Editing a nanobody against a thioredoxin-like protein

The surface this nanobody covers, on a eukaryotic thioredoxin-like protein, is a stretch of helix and the loops beside it, mixing hydrophobic and charged side chains.

Target: MSYMIAHLHNGWQVDQAILSEEDRVVVIRFGHDWDPTCMKMDEVLYSIAEKCKNFAAIYLVDITEVPDFNKMYELYDPCTVMFFFRNKHIMIDLGTGNNNKINWALEDKQEMVDIIETVYRGARKGRGLVVSPKDYSTKYRY

Starting nanobody: DVQLQESGGGLVQAGGSLRLSCAASGSISSFKAVGWWRQAPGKEREFVARILKDGSTKLADSVKGRFTISIDSAENTLALQMNRLKPEDTAVYYCFAVDYGRYWGQGTQVTVSS

In silico complex, binder last:
């Protein structure tokens, strides 16, 4: 249950985490560890972290403790997952109309792995926007 | 590590009440949050209620007005008072605690008969 997903505690740590990875996607979950939506998302992230360790680094950020990015990334949903590669925000077309983030509890482990792999492969080719392997246009947002 | 143990589950008729307790090996008031999730047979886990360190509470819509969550500092326990129970409340109830780690109890069965 207590997987090694690091928390980042201030804006400098977030910036350093995004900068420090030359060859992996930085996956950041913004929200609160105690939020029900975040808890569902985090269960998936904890379950896949080992499988993805060679191409992704996953971090958790509390948006009250670290408010630095709230306006910039519009972190007004209970749970937000964003992707970064080599200090660039990587967008993903999920079919939802919001390419900047995942703002619902994606509960399928393999779907999350597939998304992260897609971001990784596209970002390594220099793309700032990738297309999700699955269309989420019918999902409710939380 | 943190150990959580639920108690107070059992069989109750619809309309009845039960009080669940969760004992922690450390100070329960020191966590960022403590609370309850439940899982009915064949279903995904469902959020029930949580209480934050500052005392603020959140309850799932399905239990608002019927369930109350509280911390008993003297007993070092988390409690869930469940009133006006319905058959739909039948589930294994899990206590959880959150700091920078996540901790779960083993669960206690609640069965509500019609």
């Amino acid at each position: 249950m207590s997987y090694m997903i690091a928390h980042l505690h201030n804006g400098w740590q977030v910036d350093q985490a995004i900068l420090s990875e030359e060859d992996r996607v930085v996956v950041i979950r913004f929200g609160h560890d105690w939020d029900p939506t975040c808890m569902k998302m985090d269960e998936v992230l904890y379950s896949i972290a080992e499988k993805c360790k060679n191409f992704a680094a996953i971090y958790l950020v509390d948006i009250t403790e670290v408010p630095d990015f709230n306006k910039m990334y519009e972190l007004y949903d209970p749970c937000t997952v964003m992707f970064f590669f080599r200090n660039k925000h990587i967008m993903i077309d999920l079919g939802t109309g919001n390419n900047n983030k995942i703002n619902w509890a994606l509960e399928d482990k393999q779907e999350m792995v597939d998304i992260i792999e897609t971001v990784y492969r596209g970002a390594r080719k220099g793309r700032g926007l990738v297309v999700s392997p699955k269309d989420y246009s019918t999902k409710y947002r939380y | 590590d943190v150990q959580l143990q639920e108690s107070g589950g059992g069989l109750v008729q619809a309309g009845g009440s039960l009080r669940l307790s969760c004992a922690a090996s450390g100070s329960i008031s020191s966590f960022k949050a403590v609370g309850w999730w439940r899982q009915a047979p064949g279903k995904e886990r469902e959020f029930v209620a949580r209480i934050l360190k500052d005392g603020s509470t959140k309850l799932a819509d399905s239990v608002k007005g019927r369930f109350t969550i509280s911390i008993d500092s003297a007993e070092n326990t988390l409690a869930l008072q469940m009133n006006r129970l319905k058959p739909e409340d039948t589930a294994v109830y899990y206590c959880f605690a959150v700091d920078y780690g996540r901790y779960w109890g083993q669960g206690t069965q609640v069965t509500v008969s019609s």

All structures and binding changes here are computational predictions, unconfirmed by measurement. Numbering runs sequentially along each chain and follows no antibody scheme. Every edit is made in the nanobody, on the best sequence so far, called the working design.

1. Would you expect Ala33Phe + Tyr103Leu to loosen the nanobody's hold? Result: Yes, the predicted hold loosens. Ala33, in CDR1, rests against target Trp34, while Tyr103, in CDR3, has no steady contact. Phenylalanine may crowd the tryptophan, but the mutant cannot be placed reliably, so its contacts are unknown.

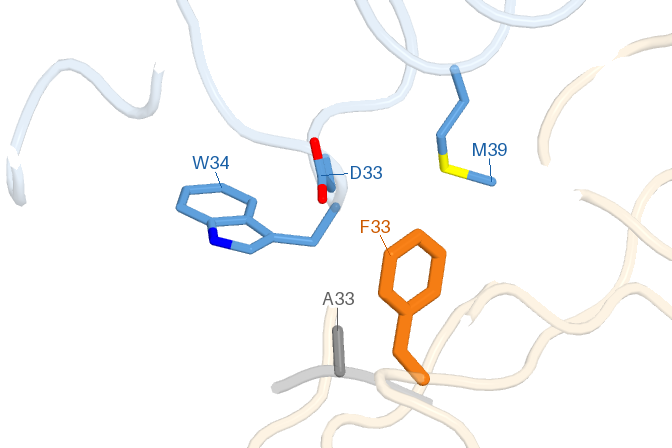
Ala33Phe near target Asp33, Trp34 and Met39, with the old side chain gray, the new one orange and target residues blue. Throughout, dashed lines are the polar contacts of just the one model drawn; the discussion ignores those that don't recur across predictions.

2. Is binding lost with Arg50Glu + Asp99Thr + Tyr100Phe? Result: Yes, predicted binding declines, and the pose becomes uncertain. Arg50, in CDR2, lies against target Trp34; in CDR3, Asp99 grazes target Asp33 and Tyr100 grazes target His7 and His9. Glutamate may suit an aromatic face less well than arginine does.

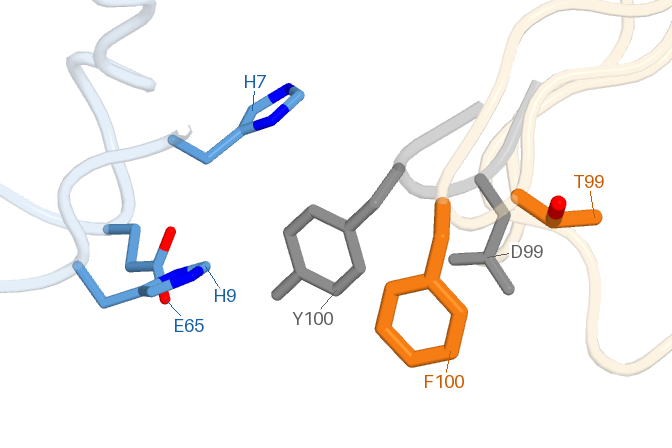
Tyr100Phe and Asp99Thr, overlaid on the earlier pose, with target His7, His9 and Glu65.

3. True or false: Phe96Tyr + Val98Leu would boost affinity. Result: False; computed affinity goes down, with no dependable pose. These CDR3 residues meet target Met39 and Asp33, respectively. An added hydroxyl or a longer branch may fit poorly there.

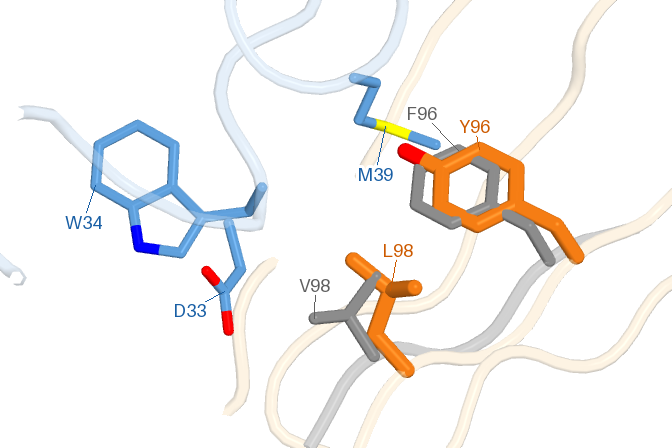
Val98Leu and Phe96Tyr with target Asp33, Trp34 and Met39.

4. Should Ala33Val + Arg102Gln loosen the hold? Result: Yes, it loosens in the model, and placement is unreliable. Arg102, in CDR3, forms a salt bridge with target Asp42 and touches Tyr46, though it also sits near the target's like-charged Arg29. Glutamine gives up that bridge and valine adds bulk beside target Trp34; their effects cannot be separated.

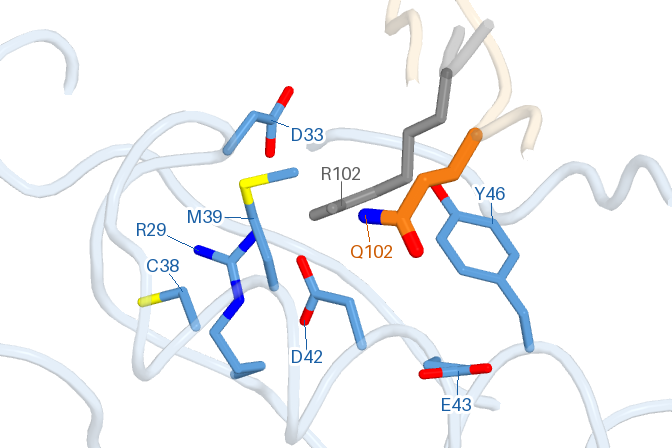
Arg102Gln amid target Arg29, Asp33, Met39, Asp42 and Tyr46.

5. Is binding lost with Phe96Trp + Tyr100Gln? Result: Yes, expected binding declines, without a settled pose. Tryptophan may be too large where Phe96 meets target Met39, while glutamine removes the ring near the target's histidines.

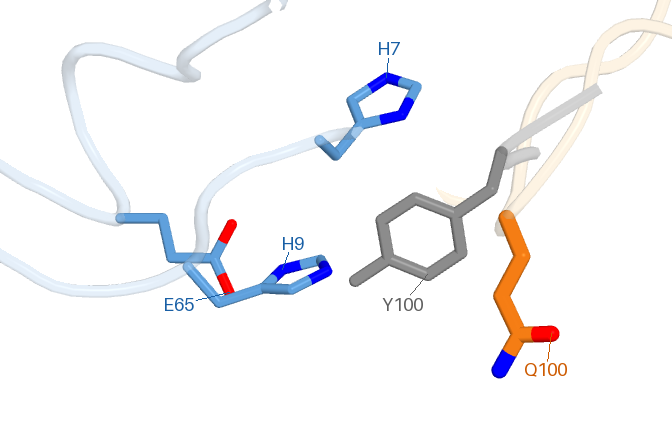
Tyr100Gln with target His7, His9 and Glu65.

6. True or false: Leu52Tyr + Asp99Asn would boost affinity. Result: False; predicted affinity falls, and the arrangement is uncertain. Leu52, in CDR2, sits against target Trp34, where a rigid ring may fit less well. Asparagine removes a negative charge near target Asp33, which by itself seems harmless.

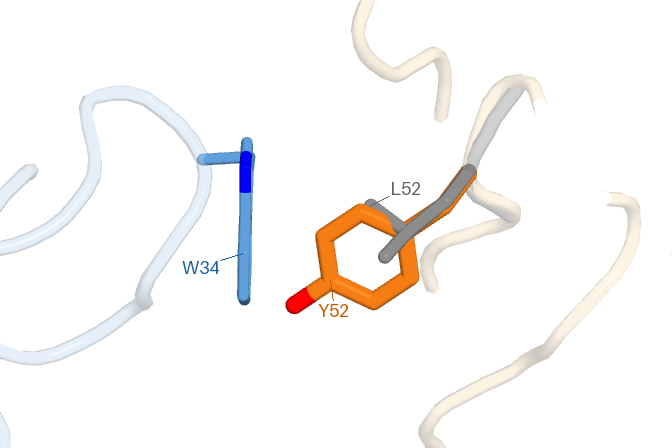
Leu52Tyr beside target Trp34, overlaid on the earlier pose.

7. Would you expect Leu52Tyr + Tyr100Arg + Arg102Gln to loosen the hold? Result: Yes, the modelled hold weakens, with no trustworthy pose. Tyrosine again replaces the leucine against target Trp34, while CDR3's arginine shifts from beside target Asp42 to a position near the histidines. Any of these changes could be responsible.

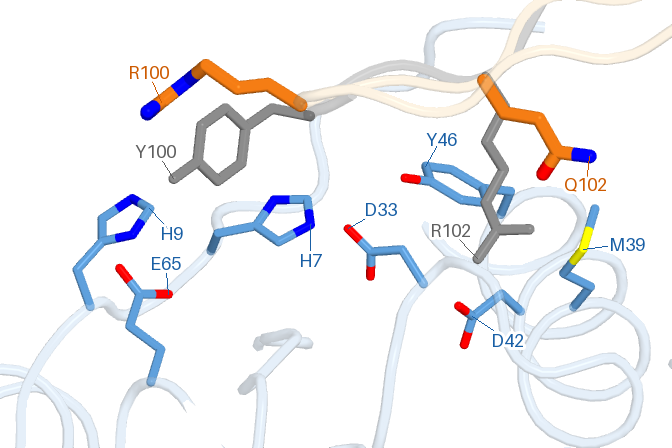
Arg102Gln and Tyr100Arg, overlaid on the earlier pose, with target His7, His9, Asp42 and Tyr46.

8. Does Leu52Val + Tyr100Pro cost binding? Result: Yes, computed binding declines, and the pose is in doubt. Valine may fall short of target Trp34, and proline restricts the CDR3 backbone.

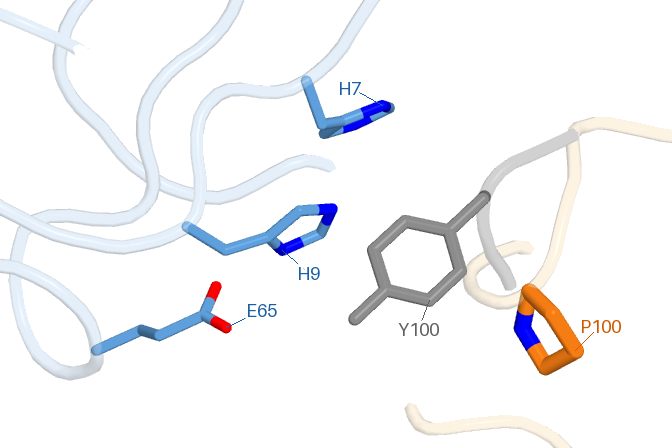
Tyr100Pro with target His7, His9 and Glu65.

9. True or false: Val98Gly + Arg102Lys would raise affinity. Result: False; expected affinity drops, and placement is unclear. Glycine removes the side chain against target Asp33 and may make the loop floppier. Lysine keeps the charge facing target Asp42 but changes its geometry.

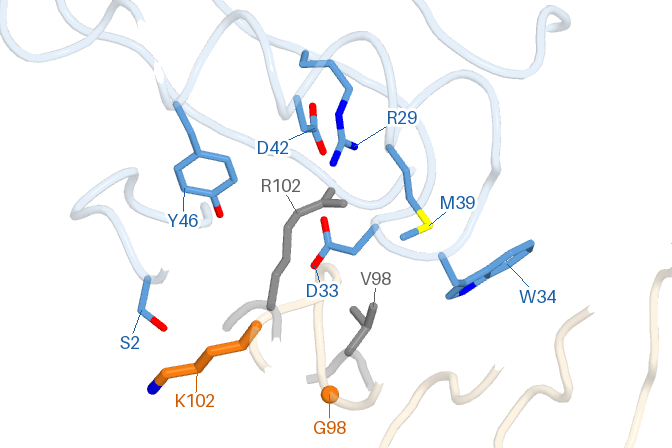
Arg102Lys and Val98Gly, overlaid on the earlier pose, with target Asp33, Met39, Asp42 and Tyr46.

10. Should Phe96Ile + Val98Gly + Tyr100Ser loosen the hold? Result: Yes, the predicted hold slackens, with no reliable pose. All three edits shrink CDR3 side chains, plausibly leaving less surface against target Met39, Asp33 and the histidines.

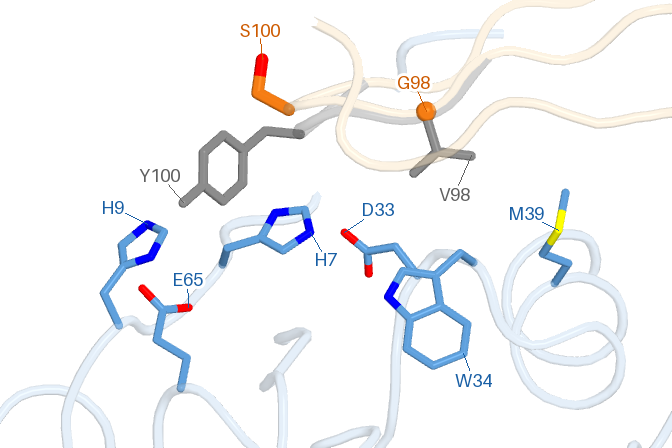
Tyr100Ser and Val98Gly, overlaid on the earlier pose, with target His7, His9, Asp33 and Met39.

11. Is binding lost with Ala33Ile + Arg50Trp? Result: Yes, modelled binding declines, and the pose is unresolved. Both positions already touch target Trp34, so extra bulk may crowd it.

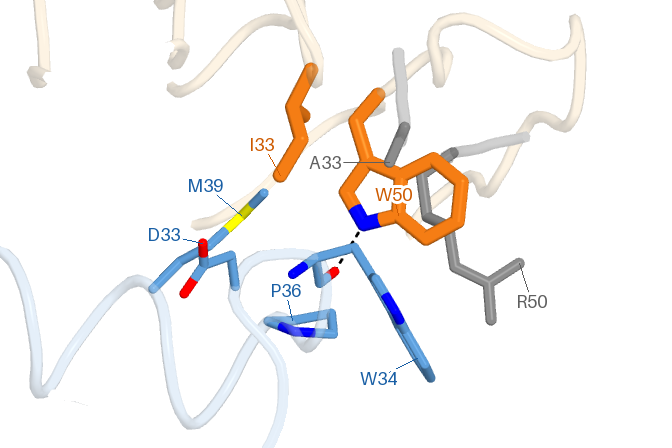
Ala33Ile and Arg50Trp with target Asp33, Trp34, Pro36 and Met39.

12. True or false: Asp99Asn + Gly101Lys would boost affinity. Result: True, predicted affinity rises sharply, and this mutant becomes the working design. Asn99 gives up its brush with target Asp33, and Lys101 just reaches target Met4, where glycine had no steady partner. Val98 gains target Trp34, while Arg102 gains target Asp33 and leaves Tyr46. A more positive CDR3 may suit this acidic patch, though neither edit is tested alone. Asp99Asn also appeared in mutant 6, which casts suspicion on Leu52Tyr there.

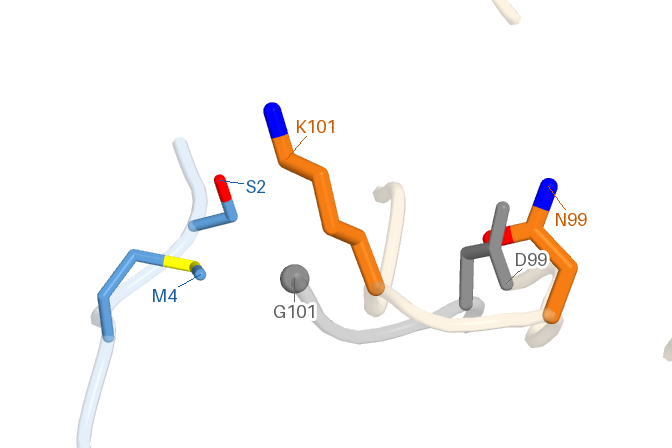
Gly101Lys and Asp99Asn with target Ser2 and Met4.

13. Would you expect Ala33Pro + Lys101Arg to loosen the hold? Result: Yes, the computed hold loosens greatly, and no dependable pose emerges. Arginine preserves the charge near target Met4, so proline distorting the backbone beside target Trp34 is the likelier, unproven, cause.

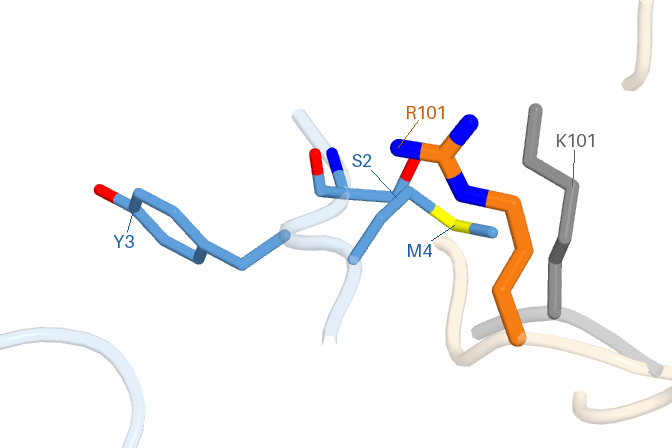
Lys101Arg, overlaid on the earlier pose, with target Ser2, Tyr3 and Met4.

14. Is binding lost with Tyr100Trp + Arg102Gln? Result: No, predicted binding improves, and both edits enter the working design. Trp100 keeps light contact with target His7 and Asp33 and now reaches Tyr46. Gln102 gives up arginine's bridge to target Asp42 and hydrogen bond to the Asp33 backbone, but escapes repulsion from Arg29. It stays against target Met39 and hydrogen-bonds to its backbone. Lys32, in CDR1, now forms a salt bridge with target Asp33, and Val98 trades target Trp34 for Met39. Arg102Gln accompanied predicted losses in mutants 4 and 7, so its value may depend on its neighbours.

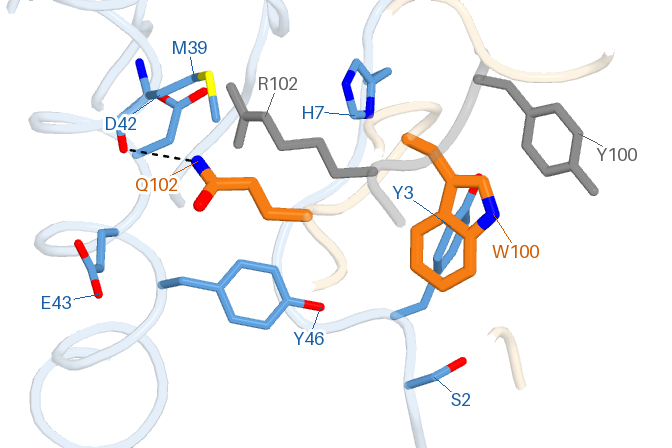
Arg102Gln and Tyr100Trp with target His7, Met39, Asp42 and Tyr46.

15. True or false: Leu52Tyr + Gln102Asn would boost affinity. Result: False; expected affinity falls steeply, and the pose is uncertain. The shorter asparagine may miss the backbone of target Met39, but Leu52Tyr, beside target Trp34, is again a suspect.

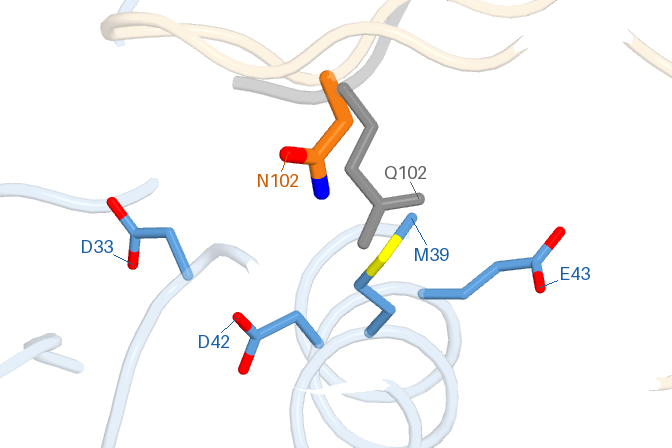
Gln102Asn, overlaid on the earlier pose, with target Asp33, Met39, Asp42 and Glu43.

16. Should Arg50Asn + Trp100Tyr + Tyr103Trp loosen the hold? Result: No, the modelled hold tightens, and all three edits join the working design. The restored Tyr100 replaces tryptophan's glancing contacts by settling against target Met4 and hydrogen-bonding through its own backbone to target Tyr46. Asn50 only skims target Trp34, as arginine did by this stage, and position 103 still has no steady partner. The contacts point to Tyr100, without isolating it.

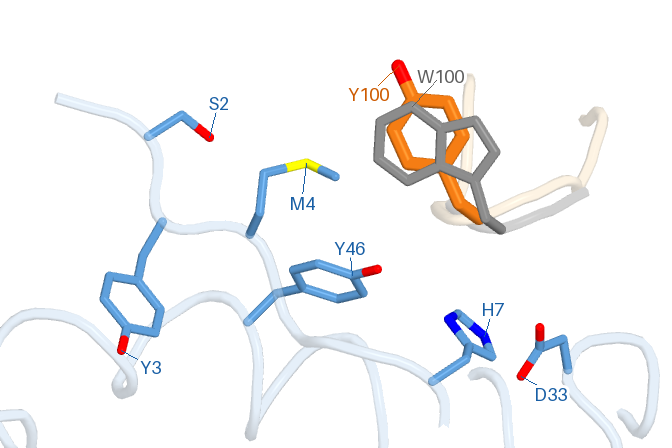
Trp100Tyr with target Met4, His7, Asp33 and Tyr46.

17. Is binding lost with Lys32Phe + Lys101Tyr? Result: Yes, predicted binding declines. Phe32 swaps the salt bridge to target Asp33 for faint contact with Asp33 and Trp34. Tyr101 lies against target Met4, where lysine skimmed target Ser2 and Tyr46, and Tyr100 gains target His7. The new packing apparently cannot repay the lost positive charges.

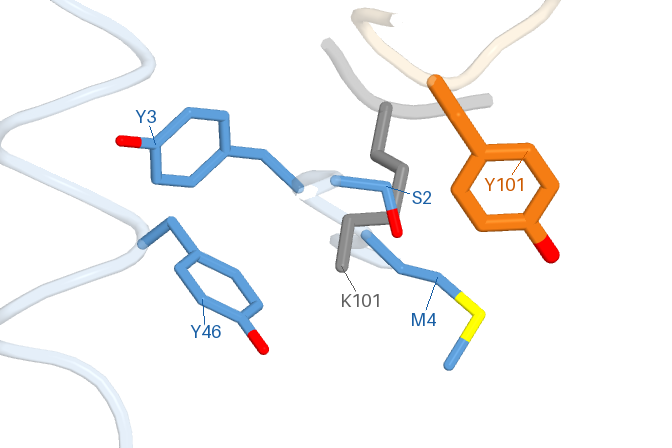
Lys101Tyr with target Ser2, Tyr3, Met4 and Tyr46.

The best design overall is mutant 16, carrying Arg50Asn + Asp99Asn + Gly101Lys + Arg102Gln + Tyr103Trp. It is predicted to bind far better than the start, with a confidently modelled interface.

Final nanobody: DVQLQESGGGLVQAGGSLRLSCAASGSISSFKAVGWWRQAPGKEREFVANILKDGSTKLADSVKGRFTISIDSAENTLALQMNRLKPEDTAVYYCFAVNYKQWWGQGTQVTVSS

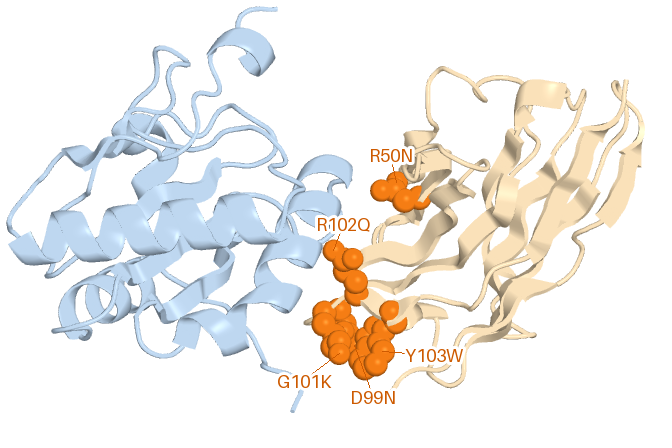
The final complex, target pale blue and nanobody pale orange, with side chains that differ from the start as orange spheres.

What does this target want? The predictions favor a hydrophobic cover over its Met39, supplied by the nanobody's Phe96, Val98 and framework Trp37 and Trp104, with framework Trp37 and Phe47 against target Pro36. Beside target Trp34, they favor small Ala33 and aliphatic Leu52.

Around that core, they favor positive side chains facing acids: Lys32 at target Asp33 and framework Arg45 at target Glu43. In CDR3, they favor neutral Asn99 together with Lys101, an aromatic Tyr100 against target Met4, and Gln102, long enough to hydrogen-bond to the backbone of target Met39.

The predictions argue against bulk or proline at nanobody position 33, replacing Leu52, Phe96 or Val98, and trading both lysines for aromatic rings. Because every mutant combines edits, these warnings about individual positions remain inferences.